A glutamine projects from a helix in the middle of this site on a DUF4404 domain-containing protein from Gammaproteobacteria. Around it lie small hydrophobic side chains, a serine-rich loop and several acidic residues. The binder is an antibody Fv. All structures and effects on binding here are computed predictions, not measurements.

Target sequence: MLPKEKIKGLISELHEKLSATDSSPEQDLLMAQLQAQLDSWEGPKPANGDIKDVVQELLEELEEKHPKAARVMLEILESLGHLGL

Starting design: VH: DVQLQESGPSLVKPSQTLSLTCSVTGDSVSRRIWSWIRKFPGNRLEYMGYVNYSGSAYYNPSLKSRISITRDTSKNQYYLDLNSVTTEDTATYYCANLNLYYWGQGTLVTVSA VL: DIVLTQSPATLSVTPGNSVSLSCRASQSINDKLHWYQQKSHESPRLLIKYASTLQSGIPSRFSGSGSGTDFTLSINSVETEDFGMYFCQQLEQLPLTFGGGTKLEIK

The two are predicted to dock like this:
């Protein structure tokens, strides 16, 4: 599986886990920013480290309240690390 | 590609409820967070609010007592209801995703007696 | 609410010259600022994402810079199709807010 396709699947899984719970406006804004980073990803690697920064910020927001979503986000970070981020 | 289209009345009388529909194609309304924005005469833009993945809404505090944003996943649409309108609510209304990357064409709504 | 102040309100330019448009935030928004162009009777068109990232399909004569509170949209060698309104928009916090706009018009 291409790294971009793996990350798309992980973000889809993240949406699923979060849609079953109440979310704060801060989570919603960060999730939208994450989707925006995915939408703008045109090549085999992201253009810069902004997607990693959004994922890290979202992880900090979610890790205590949403441990299952936090595990998905850690997988996203690991996959981004394999792309050199 | 995601496409958005507003529909609804172009003329609403004061004190009535302004009701608009956004039809979404190219993606499921349940997969993104969807917004309403309006542009007043004189080019001022105001973010009105959104409906999120679970169907919960956020409203700009300036509109909180008057606004409702809902969705219907079976029709792939989301909606704006703005209560008790006045002439100051005359604006072009846009649907968009929360990121504001995809915008509808806009629909002018005039509030006039 | 985060206030975005755009200046100048109107900018007159002869085609072929270069211009810069300013957007200032009332508090730090890091790089979470987008630039839009809007022509009469059209929807906003995204030009620049996250202060400096050129949107796909936008001519390279457009560029963005800045972070924190001070942001600039630059247009090298303005073309006749570039005239219209330009807005900045922040996505650091809700509600999302827009600048008051800069009208770019022919001199």
């Amino acid at each position: 599986m291409l790294p971009k396709e793996k990350i798309k699947g992980l973000i889809s899984e993240l949406h699923e886990k979060l849609s079953a719970t109440d979310s704060s406006p801060e989570q919603d804004l960060l999730m939208a920013q994450l989707q925006a980073q995915l939408d703008s990803w045109e090549g085999p690697k992201p253009a810069n480290g902004d997607i990693k920064d959004v994922v890290q910020e979202l992880l900090e927001e979610l890790e205590e309240k949403h441990p299952k979503a936090a595990r998905v986000m850690l997988e996203i970070l690991e996959s981004l690390g394999h792309l050199g981020l | 590609d995601v496409q958005l289209q507003e529909s609804g009345p172009s003329l609403v009388k004061p004190s009535q409820t302004l009701s608009l529909t956004c039809s979404v194609t190219g993606d499921s309304v349940s997969r993104r967070i969807w917004s309403w924005i309006r542009k007043f005469p004189g080019n001022r833009l105001e973010y009105m609010g959104y409906v999120n993945y679970s169907g919960s809404a956020y409203y700009n505090p300036s509109l909180k007592s008057r606004i409702s944003i809902t969705r219907d996943t079976s029709k792939n649409q989301y909606y704006l209801d703005l209560n008790s309108v006045t002439t100051e609510d005359t604006a072009t209304y846009y649907c968009a995703n929360l990121n504001l990357y995809y915008w509808g064409q806009g629909t002018l709504v005039t509030v006039s007696a | 609410d985060i206030v975005l102040t755009q200046s100048p309100a109107t900018l007159s330019v002869t085609p072929g010259n270069s211009v810069s448009l300013s957007c200032r935030a009332s508090q730090s928004i890091n790089d979470k600022l987008h630039w839009y162009q809007q022509k009469s009777h059209e929807s906003p068109r995204l030009l620049i994402k996250y202060a400096s990232t050129l949107q796909s399909g936008i001519p390279s004569r457009f560029s963005g810079s800045g972070s924190g509170t001070d942001f600039t949209l630059s247009i090298n060698s303005v073309e006749t199709e570039d005239f219209g309104m330009y807005f900045c928009q922040q996505l650091e916090q809700l509600p999302l807010t827009f600048g008051g706009g800069t009208k770019l018009e022919i001199k």

Numbering is sequential along each chain and follows no antibody scheme. Binder residues are marked VH or VL, and all others are the target's. At the start, VL Lys32 and the backbone of VL Leu91 hydrogen-bond to that glutamine, Gln33, while VH Tyr50 and VH Asn52 hydrogen-bond to Asp28.

## Round 1

What does VH p.Tyr102Phe do to predicted affinity?

Result: Nothing meaningful; it holds steady. This CDR-H3 ring only grazes Asp39, with or without its hydroxyl. Elsewhere, VH Tyr53 loses its hydrogen bond to His15 at no evident cost. The starting design remains the running best.

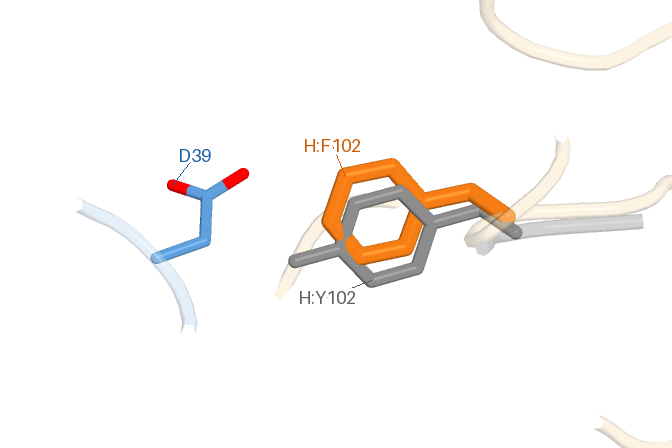
VH p.Tyr102Phe near Asp39, with the old side chain gray, the new one orange and target residues blue. Here and below, any dashes link polar atoms that lie close in one sampled model; the text follows the consensus of the predictions, so the two can differ.

## Round 2

How do VH p.Arg31Tyr and VL p.Tyr50Trp change binding?

Result: They leave predicted binding as is. In CDR-H1, arginine brushes Ser12 and His15, and tyrosine brushes only His15. In CDR-L2, tryptophan rests against Gln33, replacing faint contacts with Gln33, Ala36 and Gln37. Neither substitution is kept.

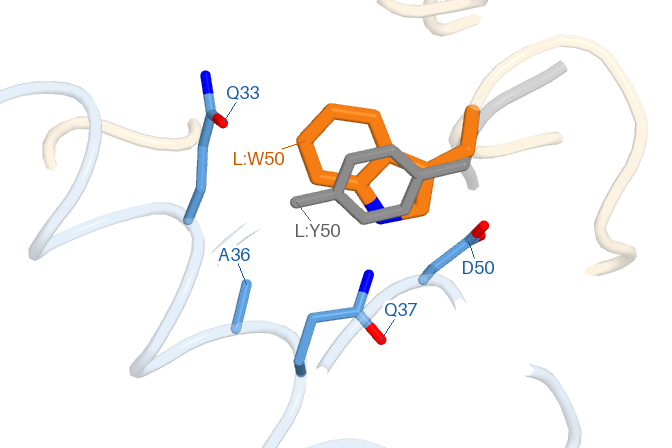
VL p.Tyr50Trp with target Gln33, Ala36, Gln37 and Asp50.

## Round 3

For the VL p.Tyr50Phe variant, which way, if any, does binding move?

Result: No change is predicted. Phenylalanine skims Gln33, Ala36 and Gln37 just as tyrosine does, suggesting that the hydroxyl adds little in this setting. Tyrosine stays.

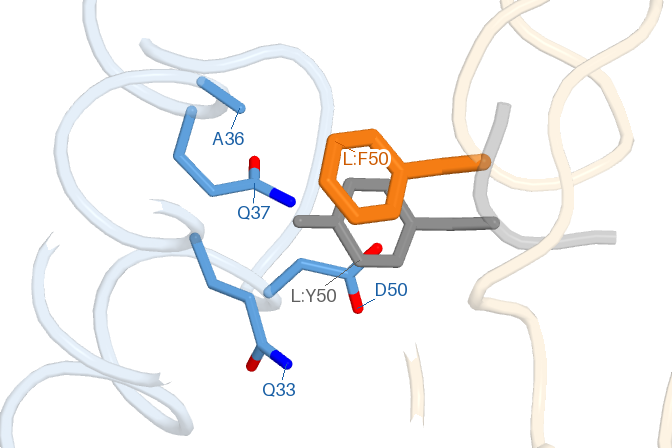
VL p.Tyr50Phe with target Gln33, Ala36, Gln37 and Asp50.

## Round 4

What do VH p.Tyr53Ala, VL p.Lys32Leu and VL p.Leu94Phe do to affinity?

Result: They lower predicted affinity and are dropped. In CDR-H2, VH Tyr53 hydrogen-bonds to His15 and lies against His15, Ser19 and Met31, whereas alanine scarcely reaches Ser19. In CDR-L1, leucine cannot reproduce the lysine's hydrogen bond to Gln33 or salt bridge to Glu57. In CDR-L3, phenylalanine preserves contact with Pro25. The lost contacts are plausible causes, but this round cannot apportion blame.

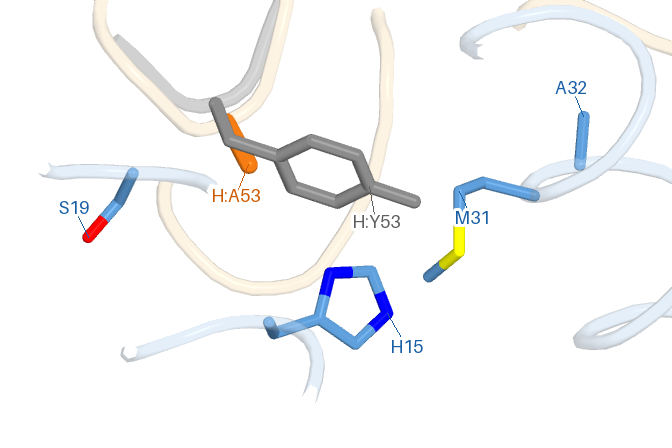
VH p.Tyr53Ala with target His15, Ser19, Met31 and Ala32.

## Round 5

How does VH p.Arg32His change binding?

Result: Modelled binding stays about the same, and arginine is retained. This CDR-H1 arginine leans on Gln35 and forms a salt bridge with Asp39, while histidine makes no consistent contact. The bridge therefore seems dispensable, perhaps because water solvates those charges nearly as well.

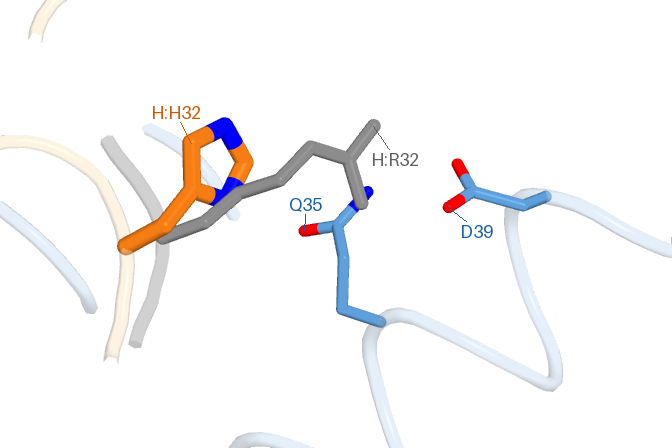
VH p.Arg32His with target Gln35 and Asp39.

## Round 6

With VL p.Asp31Asn, VL p.Lys32Leu and VL p.Leu96Trp, which way, if any, does binding move?

Result: Downward; predicted binding deteriorates, and the set is discarded. The variant cannot be placed reliably, so its contacts are unknown. Asparagine removes a negative charge near Asp50, but leucine removes the amine that engages Gln33 and Glu57. Tryptophan adds bulk where CDR-L3 just reaches Leu29. Losing VL Lys32 is again a suspect, though unproven.

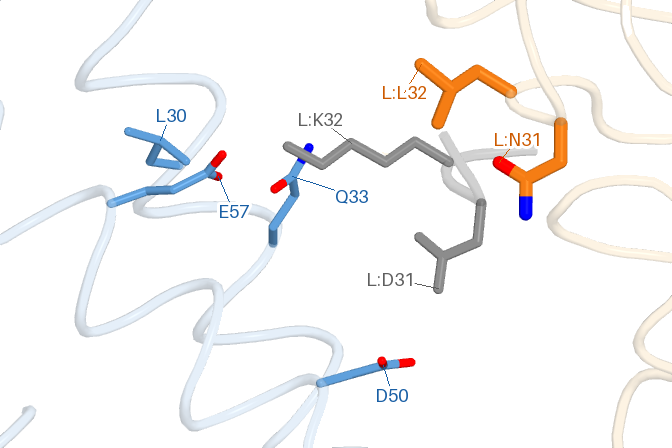
VL p.Lys32Leu and VL p.Asp31Asn with target Leu30, Gln33, Asp50 and Glu57.

## Round 7

What do VH p.Tyr50Gln and VH p.Tyr102Arg do to affinity?

Result: They lower computed affinity, so neither is kept. VH Tyr50 in CDR-H2 presses against Asp28 and hydrogen-bonds to it; the shorter, flexible glutamine only brushes Pro25 and Asp28. The new arginine finds no lasting partner, and VH Leu98 loses its packing against Leu29 and Ala32. The VH Tyr50 ring may brace this patch, although its effect is not isolated.

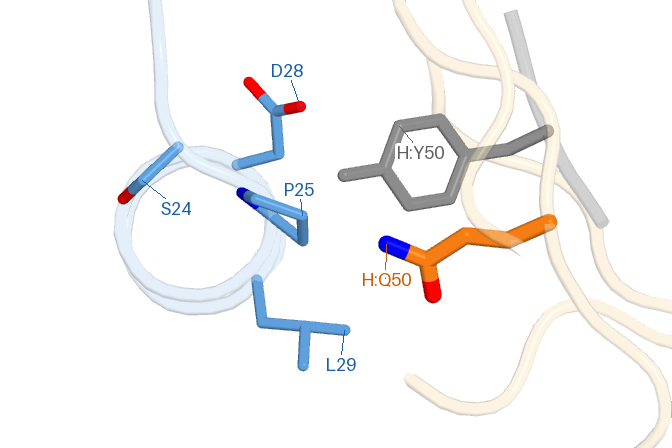
VH p.Tyr50Gln with target Ser24, Pro25, Asp28 and Leu29.

## Round 8

How do VH p.Ser54Asp, VH p.Tyr101Phe and VL p.Lys32Gly change binding?

Result: They erode predicted binding severely and are discarded. No trustworthy arrangement of the complex emerges. In the running best, the serine touches Ser19, the tyrosine touches Ala36, and the lysine engages Gln33 and Glu57. Glycine deletes that side chain and may loosen CDR-L1, while aspartate brings negative charge toward an acidic site. Either could contribute.

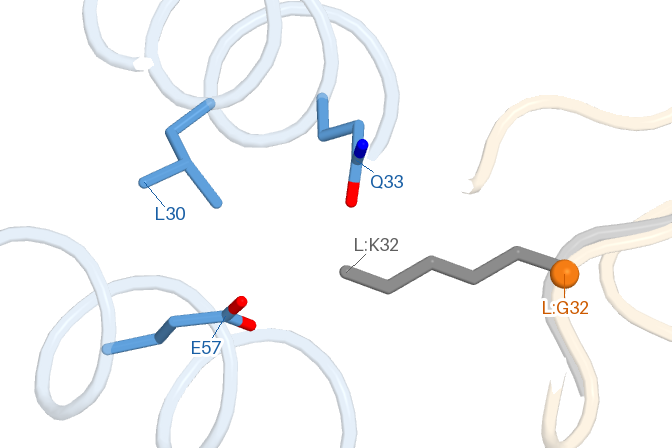
VL p.Lys32Gly, with the variant overlaid on the earlier design's pose, beside target Leu30, Gln33 and Glu57.

## Round 9

For the VH p.Asn52Arg variant, which way, if any, does binding move?

Result: Downward; predicted binding weakens. This CDR-H2 asparagine hydrogen-bonds to Ser23 and Asp28. Arginine might seem a natural partner for aspartate, but the variant has no dependable pose. The likely lesson is that a long side chain cannot fit where the compact amide does. Asparagine stays.

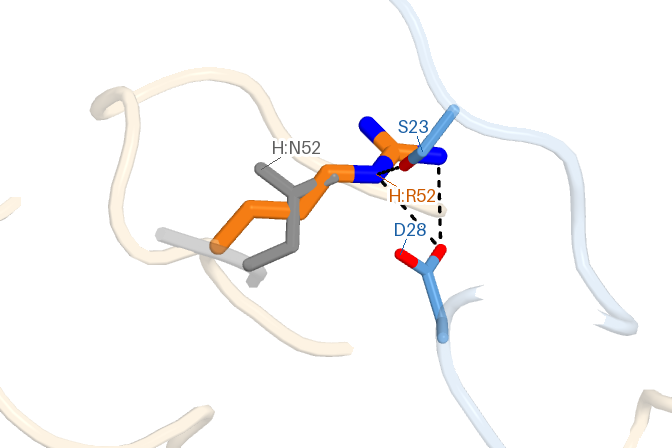
VH p.Asn52Arg with target Ser23 and Asp28.

## Round 10

What does VL p.Glu92Ile do to affinity?

Result: Nothing meaningful; predicted affinity holds steady. Both side chains make only glancing contact with Leu29 from CDR-L3, so the added hydrophobic surface apparently has little to cover. Glutamate stays.

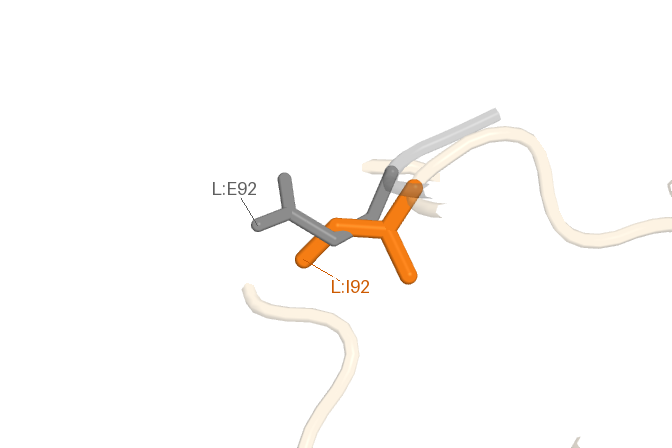
VL p.Glu92Ile, with no target residue close enough to draw.

## Round 11

How does VL p.Leu94Phe change binding?

Result: It boosts predicted binding and joins the running best. Both residues sit against Pro25, but an aromatic face often stacks well on proline, which may explain the gain. VH Tyr58 also gains a hydrogen bond to the Ser23 backbone, VH Leu98 meets Asp28, and VL Tyr50 meets Gln33. The VH Tyr53 bond to His15 and VL Leu91 packing against Gln33 are lost. Round 4's decline now points toward its other substitutions.

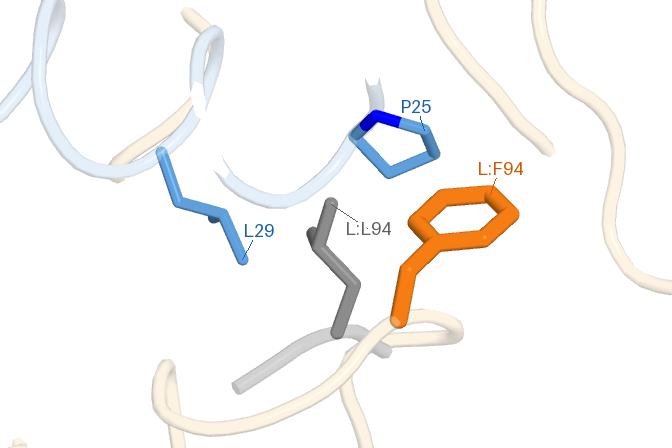
VL p.Leu94Phe with target Pro25 and Leu29.

## Round 12

With VH p.Arg31Ser and VH p.Asn99Leu, which way, if any, does binding move?

Result: No change is predicted, and neither is kept. Serine gives up marginal contacts with Ser12, His15 and Gln35. In CDR-H3, leucine still touches Ala32 but trades a hydrogen bond to its backbone for packing against Gln33, possibly an even exchange.

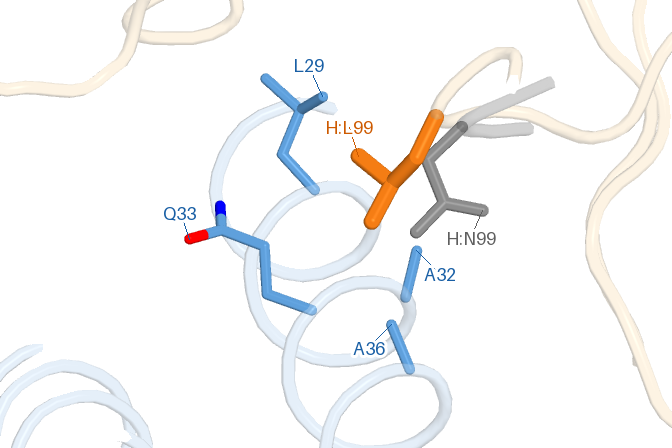
VH p.Asn99Leu with target Leu29, Ala32, Gln33 and Ala36.

## Round 13

What do VH p.Asn99Leu and VL p.Asn30Arg do to affinity?

Result: They raise predicted affinity, and both carry forward. Leucine again covers Ala32 and Gln33. In CDR-L1, where asparagine has no stable partner, arginine reaches Glu57 to form a salt bridge. VL Lys32 and VL Tyr50 gain hydrogen bonds to Gln33, while VH Asn52 releases Ser23 and VH Ser54 eases off Ser19. Comparison with round 12 suggests that the new charge pair helps, but this arginine is never tested alone.

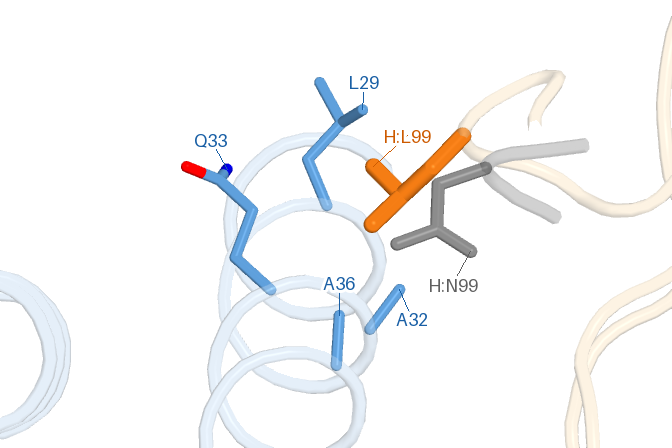
VH p.Asn99Leu beside target Leu29, Ala32, Gln33 and Ala36.

## Round 14

How does VH p.Ser54His change binding?

Result: It leaves computed binding as is. Histidine extends from CDR-H2 to rest on Ser19, which serine now hardly reaches. That contact alone appears insufficient, and serine stays.

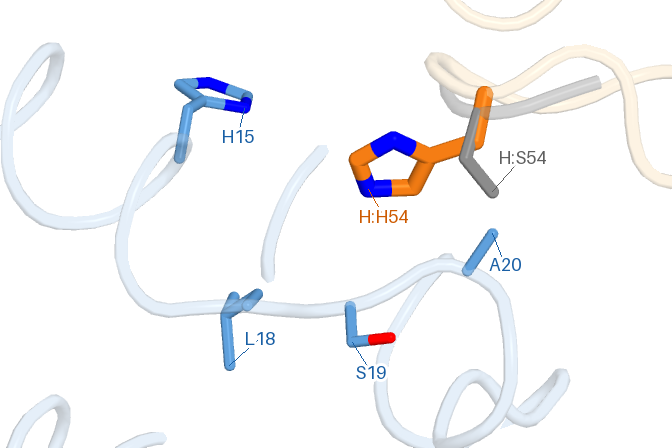
VH p.Ser54His with target His15, Leu18, Ser19 and Ala20.

## Round 15

For VL p.Tyr50Phe on the current running best, which way, if any, does binding move?

Result: No change is predicted. The hydroxyl's hydrogen bond to Gln33 gives way to ring packing against the same residue, seemingly of similar worth. The substitution is not adopted.

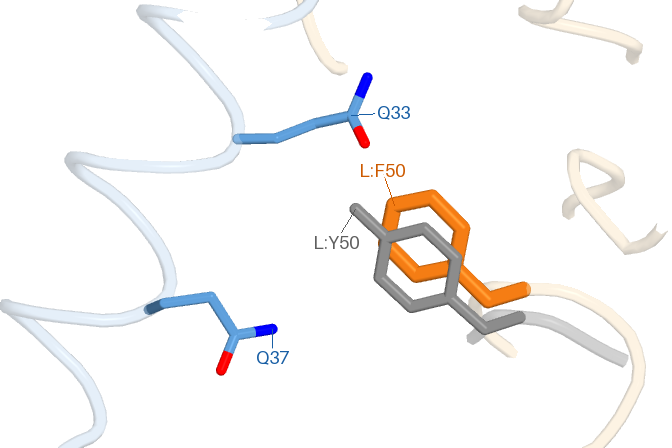
VL p.Tyr50Phe with target Gln33 and Gln37.

## Round 16

What do VH p.Ser54His, VL p.Asp31Arg and VL p.Tyr50Phe do to affinity?

Result: They raise predicted affinity, and all are kept. In CDR-L1, arginine replaces an unengaged aspartate, lying against Asp50 and forming a salt bridge with it. Histidine contacts Ser19 and Thr21, and phenylalanine spreads across Gln33, Ala36 and Gln37. VH Asn52 regains its bond to Ser23 and VH Ser56 bonds to Asp22, while losses include the VH Arg32 bridge to Asp39. Since the other substitutions are neutral singly, the charge reversal is a plausible driver, but the gain may need the combination.

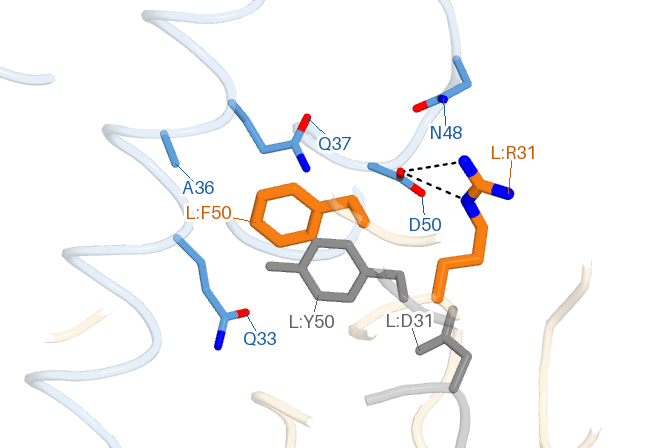
VL p.Tyr50Phe and VL p.Asp31Arg with target Gln33, Ala36, Gln37, Asn48 and Asp50.

## The overall best

The round 16 design is the overall best and is predicted to bind far better than the start. It carries p.Ser54His and p.Asn99Leu in VH, and p.Asn30Arg, p.Asp31Arg, p.Tyr50Phe and p.Leu94Phe in VL. Its interface is modelled with confidence.

Final design: VH: DVQLQESGPSLVKPSQTLSLTCSVTGDSVSRRIWSWIRKFPGNRLEYMGYVNYHGSAYYNPSLKSRISITRDTSKNQYYLDLNSVTTEDTATYYCANLLLYYWGQGTLVTVSA VL: DIVLTQSPATLSVTPGNSVSLSCRASQSIRRKLHWYQQKSHESPRLLIKFASTLQSGIPSRFSGSGSGTDFTLSINSVETEDFGMYFCQQLEQFPLTFGGGTKLEIK

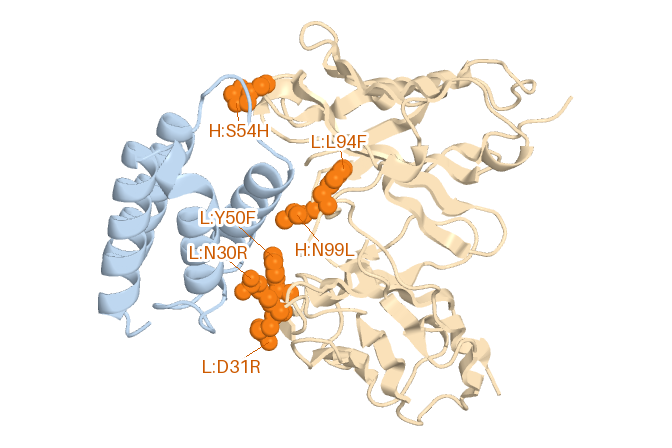
The final complex, with the target pale blue, the binder pale orange and side chains that differ from the start as orange spheres.

The predictions favor long, positive side chains in CDR-L1, with VL Arg30 and VL Lys32 facing Glu57 and VL Arg31 facing Asp50. They favor an aromatic ring, VL Phe94, on Pro25. Gln33 takes hydrogen bonds from VL Lys32 and the VL Leu91 backbone, while nonpolar VH Leu98, VH Leu99, VL Leu96 and VL Phe50 cover its helix. In CDR-H2, the favored design offers hydrogen-bonding groups: VH Tyr50 and compact VH Asn52 for Asp28, and VH Ser56 and VH Tyr58 for the neighboring loop.

The predictions argue against arginine in place of VH Asn52 and, on evidence from combined substitutions only, against giving up VL Lys32, VH Tyr50 or VH Tyr53. They offer little reward for isolated changes at the fringe, such as at VH Tyr102 or VL Glu92.